# Editing a nanobody against UPF0102 protein LUCI_0840

The target is LUCI_0840, a UPF0102 family protein from Bacillota.

Target sequence: MNRSALGDVGEAAAAQFLSDAGYRILQRKYRTKTGEIDIIALDKRVLVFIEVKARRSTRYGTPSEAVDYYKQRKIINTALCYLNQTHNPQAEIRFDVVEVYLDPFNKGKCNHIINAFGD

Starting nanobody: DVQLVESGGGLVQAGGSLRLSCAASGFTSRSGPWYWGRQAPGKGREWVSDISGDGSYTYYASSVKGRFTISRDNAKNTLYLQMNNLKPEDTALYYCVKLIRLRSGTPIFVWGQGTQVTVSS

Modelled complex:
């Protein structure tokens, strides 16, 4: 499976996981010149920008990888673009990570890291 | 309350220079990214430059790279933009944005009102 296909499966699993947890999915694959955000969702009033990290693992609970500074910057800049475009500059926001661990049958378990970065 | 107040704008001839400041007042974190954006008449907002919390990394839009220099003075809670070799297409309302955390720990963007830069040919 190439990187793009693995990422798509993981993103779909994360979106379903978030929906099941009561989040309202607003947009997926939001792209600008400055970057991309995998999932944008509402957790009640909080606008949540989500990075999805998918990987193959036979072991649930493998230590997570931090989102590096360069990627964090791209996500934050892209979130700023989103707030501008939607005329919602004063929104309460949050930056989360959803790690998706896919077994060989593409069944996924999700680890939701709330407030994972953003100063 | 946290406020961002820009200053240093004005009317300048093409080829000239201006230095913008963005002063933060109230509660603010010395860490975290700080941004310059601009909005030209009849156009959408455009990212111009940003700088990391400790000032060690700077980034520029291709249209201003080599002409503009971003810096910050964390002791004074002030962001700067040195603009050299200004062109008529640089005419815009320039504003700063900072990511901060509220007392609750929730991140939020704080936006300045902007300072007008007008470059005549």
């Amino acid at each position: 499976m190439n990187r793009s296909a693995l990422g798509d499966v993981g993103e779909a699993a994360a979106a379903q996981f978030l929906s099941d947890a009561g989040y309202r999915i607003l947009q997926r694959k939001y792209r600008t010149k400055t970057g991309e955000i995998d999932i944008i969702a509402l957790d009640k009033r909080v606008l949540v920008f989500i990075e999805v990290k998918a990987r193959r693992s036979t072991r649930y609970g493998t230590p997570s990888e931090a989102v590096d500074y360069y990627k964090q910057r791209k996500i934050i800049n892209t979130a700023l673009c989103y707030l501008n475009q939607t005329h919602n500059p004063q929104a309460e926001i949050r930056f989360d990570v959803v790690e998706v661990y896919l077994d060989p049958f593409n069944k996924g378990k999700c680890n939701h890291i709330i407030n994972a970065f953003g100063d | 309350d946290v406020q961002l107040v820009e200053s240093g704008g004005g009317l300048v001839q093409a080829g000239g220079s201006l230095r913008l400041s963005c002063a933060a007042s109230g509660f603010t974190s010395r860490s975290g990214p700080w941004y310059w954006g601009r909005q030209a008449p009849g156009k959408g907002r455009e990212w111009v430059s940003d700088i990391s919390g400790d000032g060690s990394y700077t980034y520029y839009a291709s249209s201003v790279k080599g002409r503009f220099t971003i810096s910050r003075d964390n002791a004074k809670n002030t962001l700067y933009l040195q603009m050299n070799n200004l062109k008529p297409e640089d005419t815009a309302l320039y504003y700063c944005v900072k990511l901060i955390r509220l007392r609750s720990g929730t991140p939020i963007f704080v936006w300045g009102q902007g300072t007008q830069v007008t470059v005549s040919s």

The site on the target spans a helical face (Y69, R73, I76, N77, L80, L83, N84), strand residues V46, I93 and F95, and loop residues P89 to E92, N115 and F117 to D119. All structures and binding effects here are inferred by computation, not observed in experiments.

Each mutant is compared with the current lead, initially the starting nanobody. Edited positions always belong to the binder.

## Y to L at position 59

This edit trades a CDR2 aromatic ring for a smaller aliphatic side chain. The starting nanobody has no reliable placement on the target, so the partners of its residues are unknown. The mutant is a poorer predicted binder and is also unplaced, leaving no contacts to explain why.

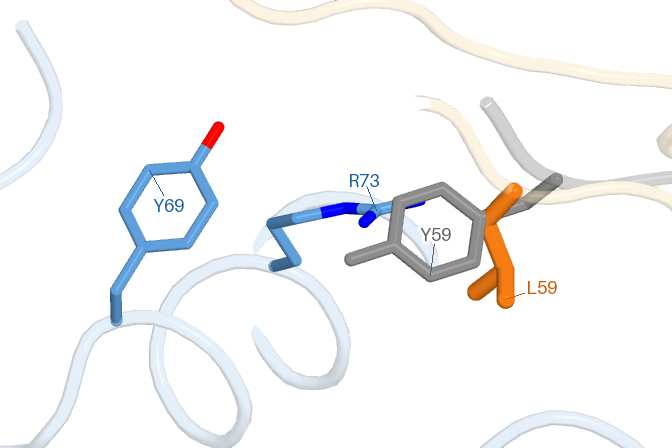
Y to L at position 59 near target Y69 and R73, with the old side chain gray, the new one orange and target residues blue. Dashes in these pictures mark polar contacts in a single prediction; the text counts only contacts that most of the models share.

## S to Y at position 29

A small CDR1 serine becomes a bulky tyrosine. Predicted binding is about the same, the pose remains uncertain, and the edit is not kept.

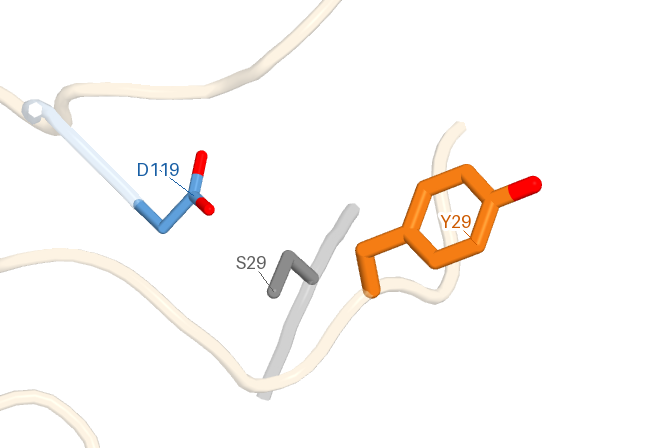
S to Y at position 29, with target D119.

## D to S at position 50 and Y to Q at position 59

CDR2 gives up a negative charge and a ring for neutral polar groups. The calculation disfavors the pair. With no dependable pose, neither edit can be tied to a lost interaction.

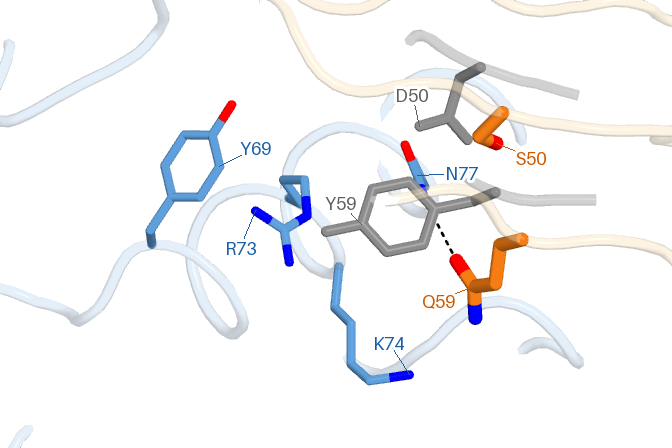
The edits at positions 50 and 59, with target Y69, R73, K74 and N77.

## S to M at position 31 and G to I at position 32

Two small CDR1 residues become larger and hydrophobic. The result is a poorer predicted binder, again without a settled pose. Crowding within the loop is one possible cause.

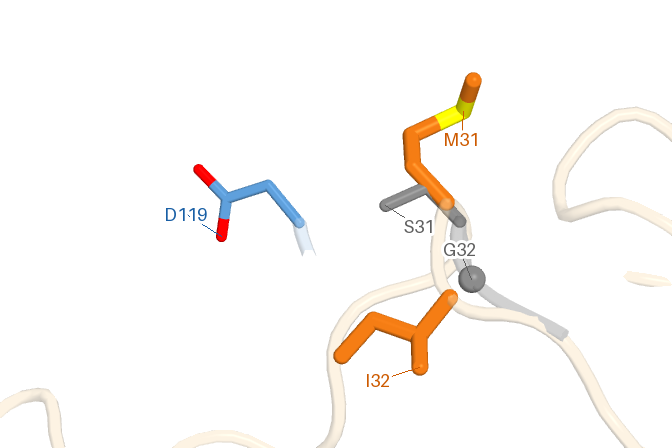
The edits at positions 31 and 32, with target D119.

## T to P at position 106

Proline replaces a CDR3 threonine, removing a hydroxyl and restricting the backbone. This mutant is disfavored by the calculation, and its placement is too doubtful to suggest a reason.

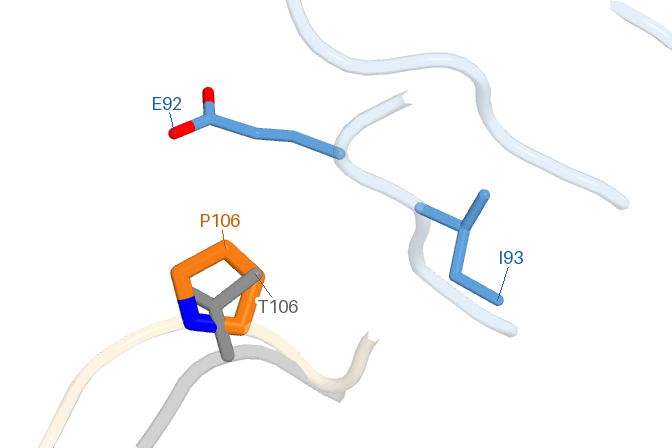
T to P at position 106, with target E92 and I93.

## Y to K at position 59

The CDR2 tyrosine becomes a flexible, positive lysine, giving a poorer predicted binder. No contacts can be assigned, but leucine and lysine each fall short of tyrosine, which suggests that the ring is useful.

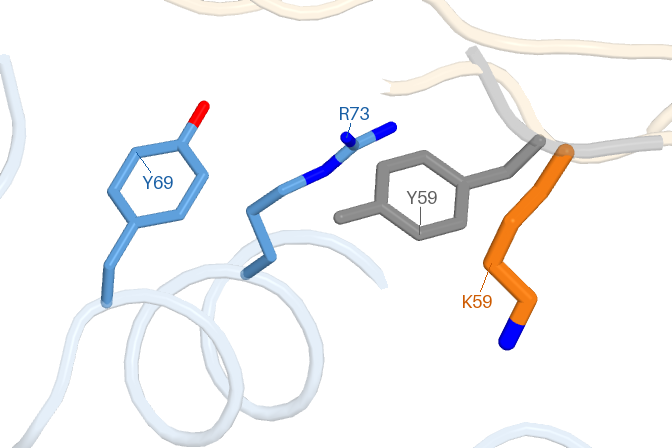
Y to K at position 59, with target Y69 and R73.

## R to Y at position 101

A charged CDR3 arginine gives way to a neutral aromatic residue. The calculation has no clear preference and the pose stays unresolved, so the current lead keeps R101.

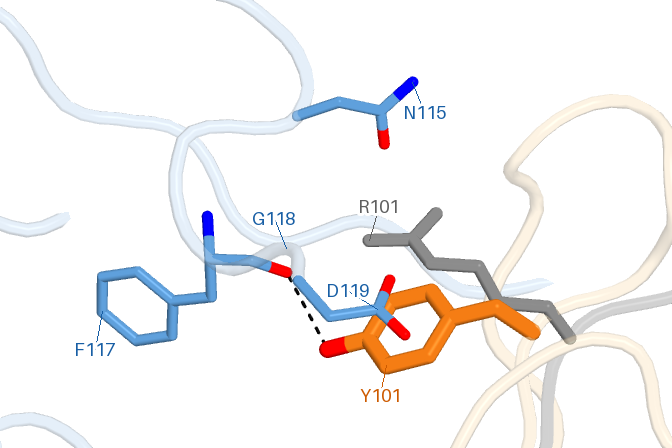
R to Y at position 101, with target N115 and F117 to D119.

## G to M at position 32 and S to T at position 52

CDR1 gains a long side chain and CDR2 a methyl group. Together they are disfavored by the calculation, with no trustworthy pose. Both mutants that replace G32 fare worse, though neither isolates it.

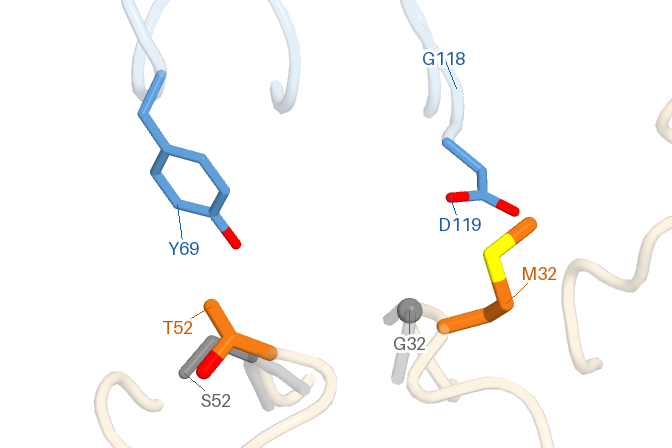
The edits at positions 32 and 52, with target Y69, G118 and D119.

## L to H at position 99 and G to V at position 105

In CDR3, leucine becomes a more polar histidine and flexible glycine a branched valine. This is a poorer predicted binder. Its placement is uncertain, and either lost hydrophobicity or loop strain could contribute.

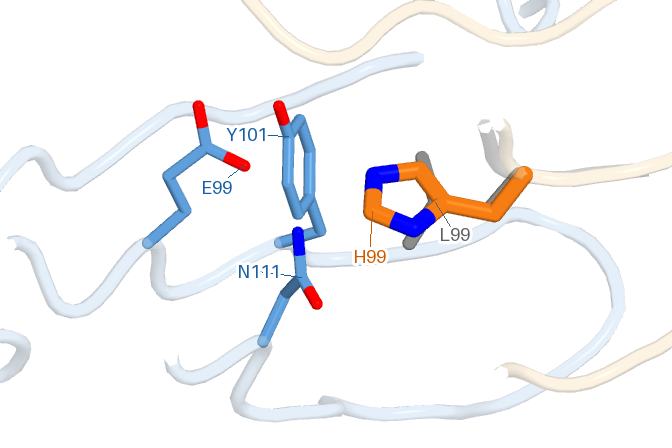
L to H at position 99, with the old binder laid onto the new pose and target E99, Y101 and N111 drawn.

## D to N at position 50 and I to V at position 108

These conservative edits neutralize a CDR2 acid and shorten a CDR3 side chain. The calculation disfavors the mutant and offers no reliable contacts to account for it.

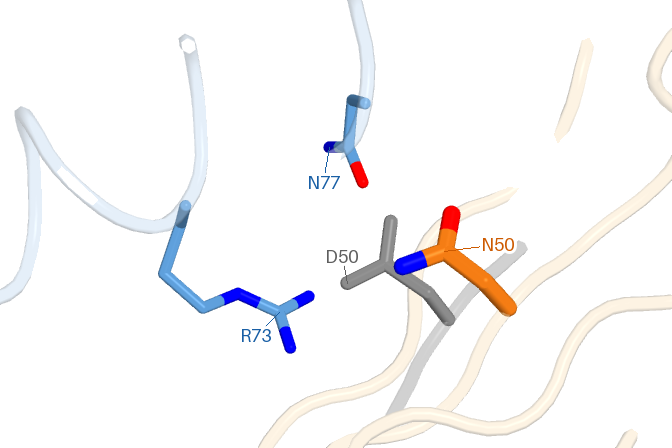
D to N at position 50, with target R73 and N77.

## S to K at position 29 and L to W at position 99

CDR1 gains a positive charge and CDR3 a large indole ring. The mutant is a poorer predicted binder whose pose is too uncertain to interpret. The starting nanobody remains the current lead.

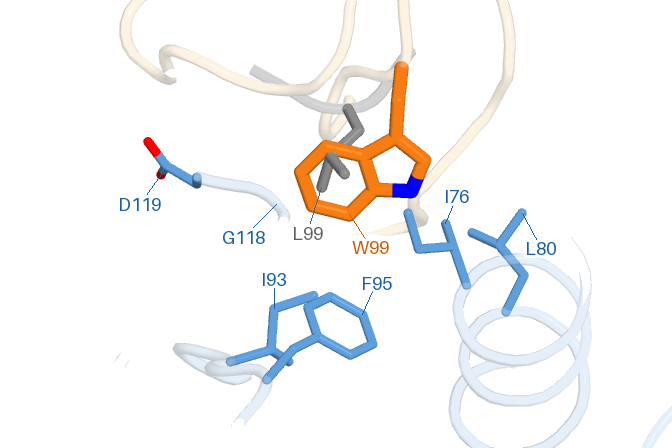
L to W at position 99, with target I76, L80, I93 and F95.

## P to L at position 33 and I to R at position 108

A CDR1 proline becomes leucine and a CDR3 isoleucine becomes arginine; neither old residue has known partners. The mutant is a better predicted binder and becomes the current lead.

A pose can now be read. Binder L33 rests against R73 and I76 on the target helix, while R108 only grazes target Q90, A91 and I93. Leucine may supply useful packing, or arginine may suit the polar edge of the site, but the pair does not separate these effects.

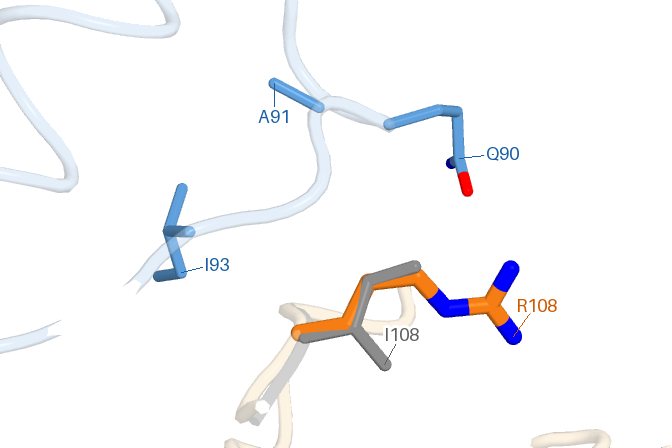
I to R at position 108, with target Q90, A91 and I93.

## S to T at position 52 and L to D at position 102

In the current lead, S52 of CDR2 lies against target Y69, while L102 of CDR3 has no consistent partner. The calculation disfavors these edits, and the defined pose is lost. Threonine may crowd Y69, or aspartate may be repelled by target acids such as E92.

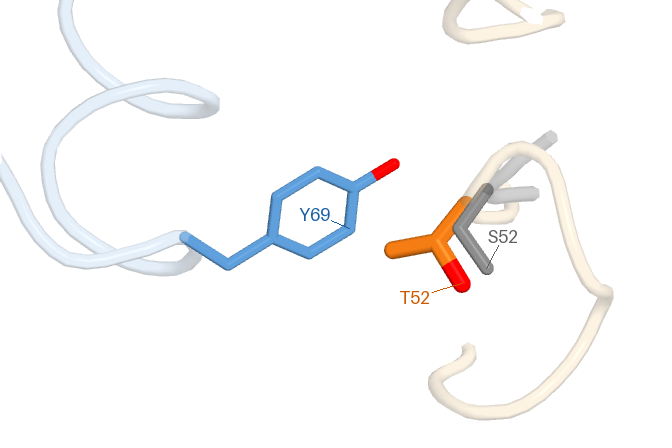
S to T at position 52, with target Y69.

## P to R at position 107

The CDR3 proline sits against I93 on a target strand. Replacing it with arginine gives a far better predicted binder, which is carried forward.

R107 makes a backbone-to-backbone hydrogen bond with target I93. It also packs against target F95 and G118, hydrogen bonds to N115 and the backbones of F117 and G118, and forms a salt bridge with D119. Proline has no backbone NH, so its removal plausibly lets CDR3 pair with the strand.

Nearby, binder L102 and S104 gain contacts with target E92, and T106 meets target V46. Binder L33 loses target R73, and R101 loses its hydrogen bond to target N115.

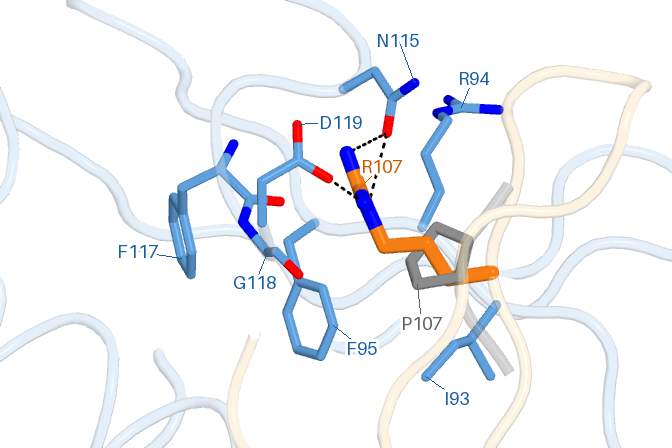
P to R at position 107, with target I93, F95, N115 and F117 to D119.

## L to P at position 33 and T to P at position 106

Binder L33, which reverts to proline, touches target I76. T106 contacts target V46 and E92, hydrogen bonding to the latter. The pair is favored by the calculation and becomes the current lead.

P33 keeps the I76 contact and P106 keeps V46, although the hydrogen bonds from binder positions 104 and 106 to E92 disappear. Stiffer loops may outweigh that loss. P106 alone is disfavored in the starting nanobody, so either its effect depends on its neighbors or the reversion at 33 supplies the gain.

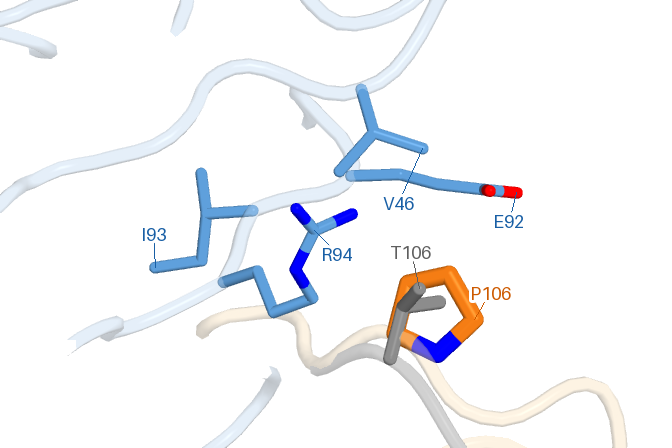
T to P at position 106, with target V46, E92, I93 and R94.

## S to G at position 31 and Y to L at position 57

S31 in CDR1 touches target D119, and Y57 in CDR2 leans on target Y69. Predicted binding is essentially unchanged, and the edits are not kept. G31 has no lasting contact, while L57 still meets Y69, suggesting that neither the serine contact nor this ring is essential.

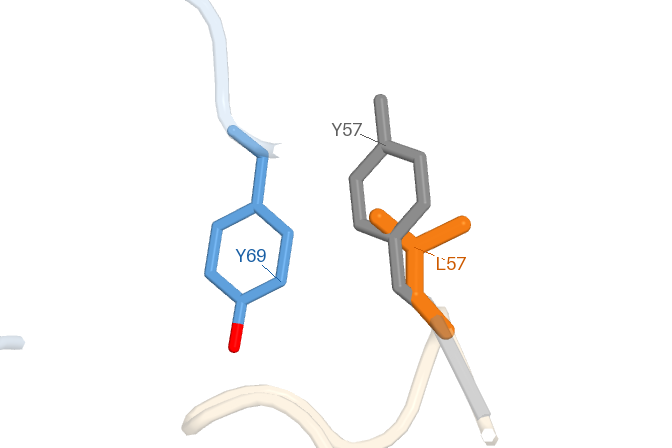
Y to L at position 57, with target Y69.

## R to Y at position 107 and R to V at position 108

R107 links the target's I93 strand to its terminal loop, while R108 now lies against target Q90 and forms a salt bridge with E92. The calculation rates the mutant about level with the current lead, which stays.

Y107 retains the I93 backbone bond and G118 contact, and hydrogen bonds to target D119. V108 keeps only Q90. Binder R101 gains a salt bridge with D119, which may help offset the lost charge pairs.

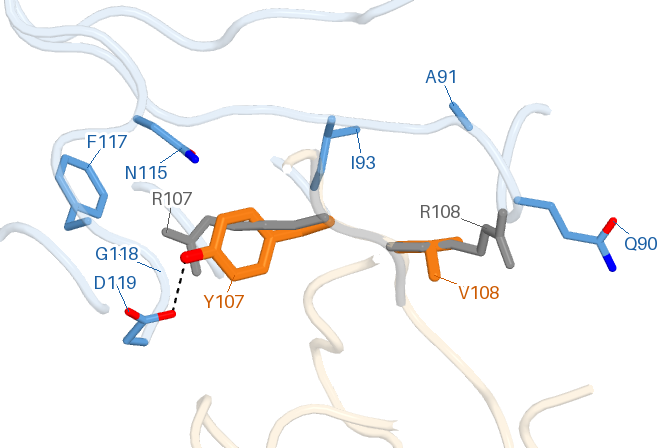
The edits at positions 107 and 108, with target Q90, I93, G118 and D119.

## P to E at position 33

An acid replaces the CDR1 proline that rests on target I76. This mutant is a far poorer predicted binder.

E33 still touches I76 and adds packing and a hydrogen bond with target Y69. The likely cost is partly burying a charge beside a hydrophobic side chain, where nonpolar proline and leucine are both accommodated. Extra contacts need not repay the loss of water around a carboxylate.

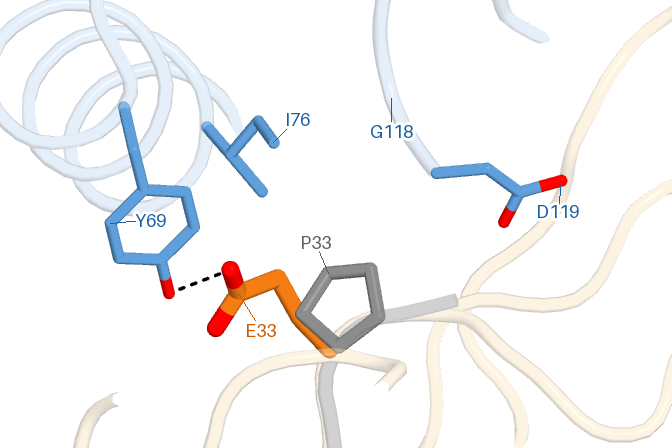
P to E at position 33, with target Y69, I76, G118 and D119.

## S to G at position 31 and R to N at position 107

Both old residues contact target D119, and R107 also pairs with the I93 backbone. The mutant is a comparable predicted binder and is not adopted.

G31 only brushes D119. N107 preserves the I93 backbone bond and hydrogen bonds to the D119 backbone. Binder S29 and R101 gain hydrogen bonds to D119, while G105 loses its bond to target N115. Arginine, tyrosine and asparagine all share the strand pairing, which suggests that it matters more than the particular side chain.

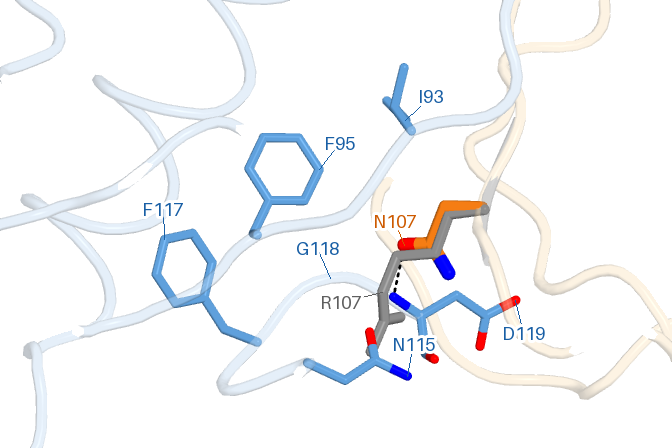
R to N at position 107, with target I93, F95, N115 and F117 to D119.

## The final design and what the target wants

The best design carries T to P at position 106, P to R at position 107 and I to R at position 108, with proline restored at 33. It is a far better predicted binder than the start, with a confidently modelled interface.

Final sequence: DVQLVESGGGLVQAGGSLRLSCAASGFTSRSGPWYWGRQAPGKGREWVSDISGDGSYTYYASSVKGRFTISRDNAKNTLYLQMNNLKPEDTALYYCVKLIRLRSGPRRFVWGQGTQVTVSS

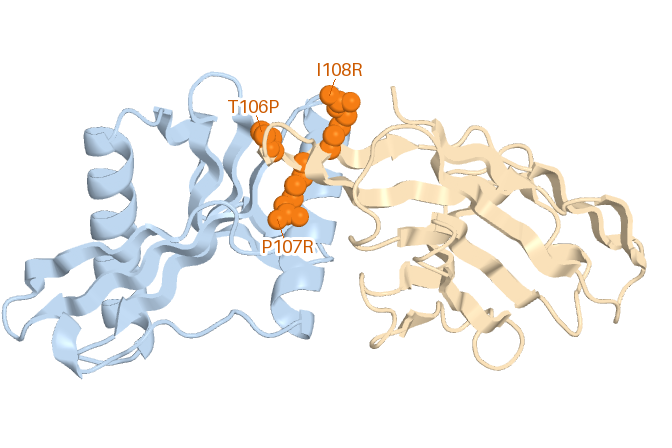
The final complex, with the target pale blue, the binder pale orange and side chains that differ from the start as orange spheres.

Above all, the predictions favor a residue at binder position 107 whose backbone can pair with target I93, with a polar group toward the loop ending at D119. Arginine serves, as do tyrosine and asparagine in the combinations tried. Beside it, P106 covers target V46, and R108 reaches target Q90 and E92, although its salt bridge appears replaceable.

In the model, binder P33, L99, F109 and framework W111 cover the target's hydrophobic patch of I76, L80, L83, I93 and F95. Along the helix, binder D50 pairs with target R73, Y35 hydrogen bonds to target N77, and S52, Y57 and Y59 surround target Y69.

The predictions favor keeping a nonpolar residue at 33 and tyrosine at 59. Less certainly, since the evidence comes from paired edits without reliable poses, they favor glycine at 32, an acid at 50 and leucine at 99. They argue most strongly against proline at 107 and glutamate at 33.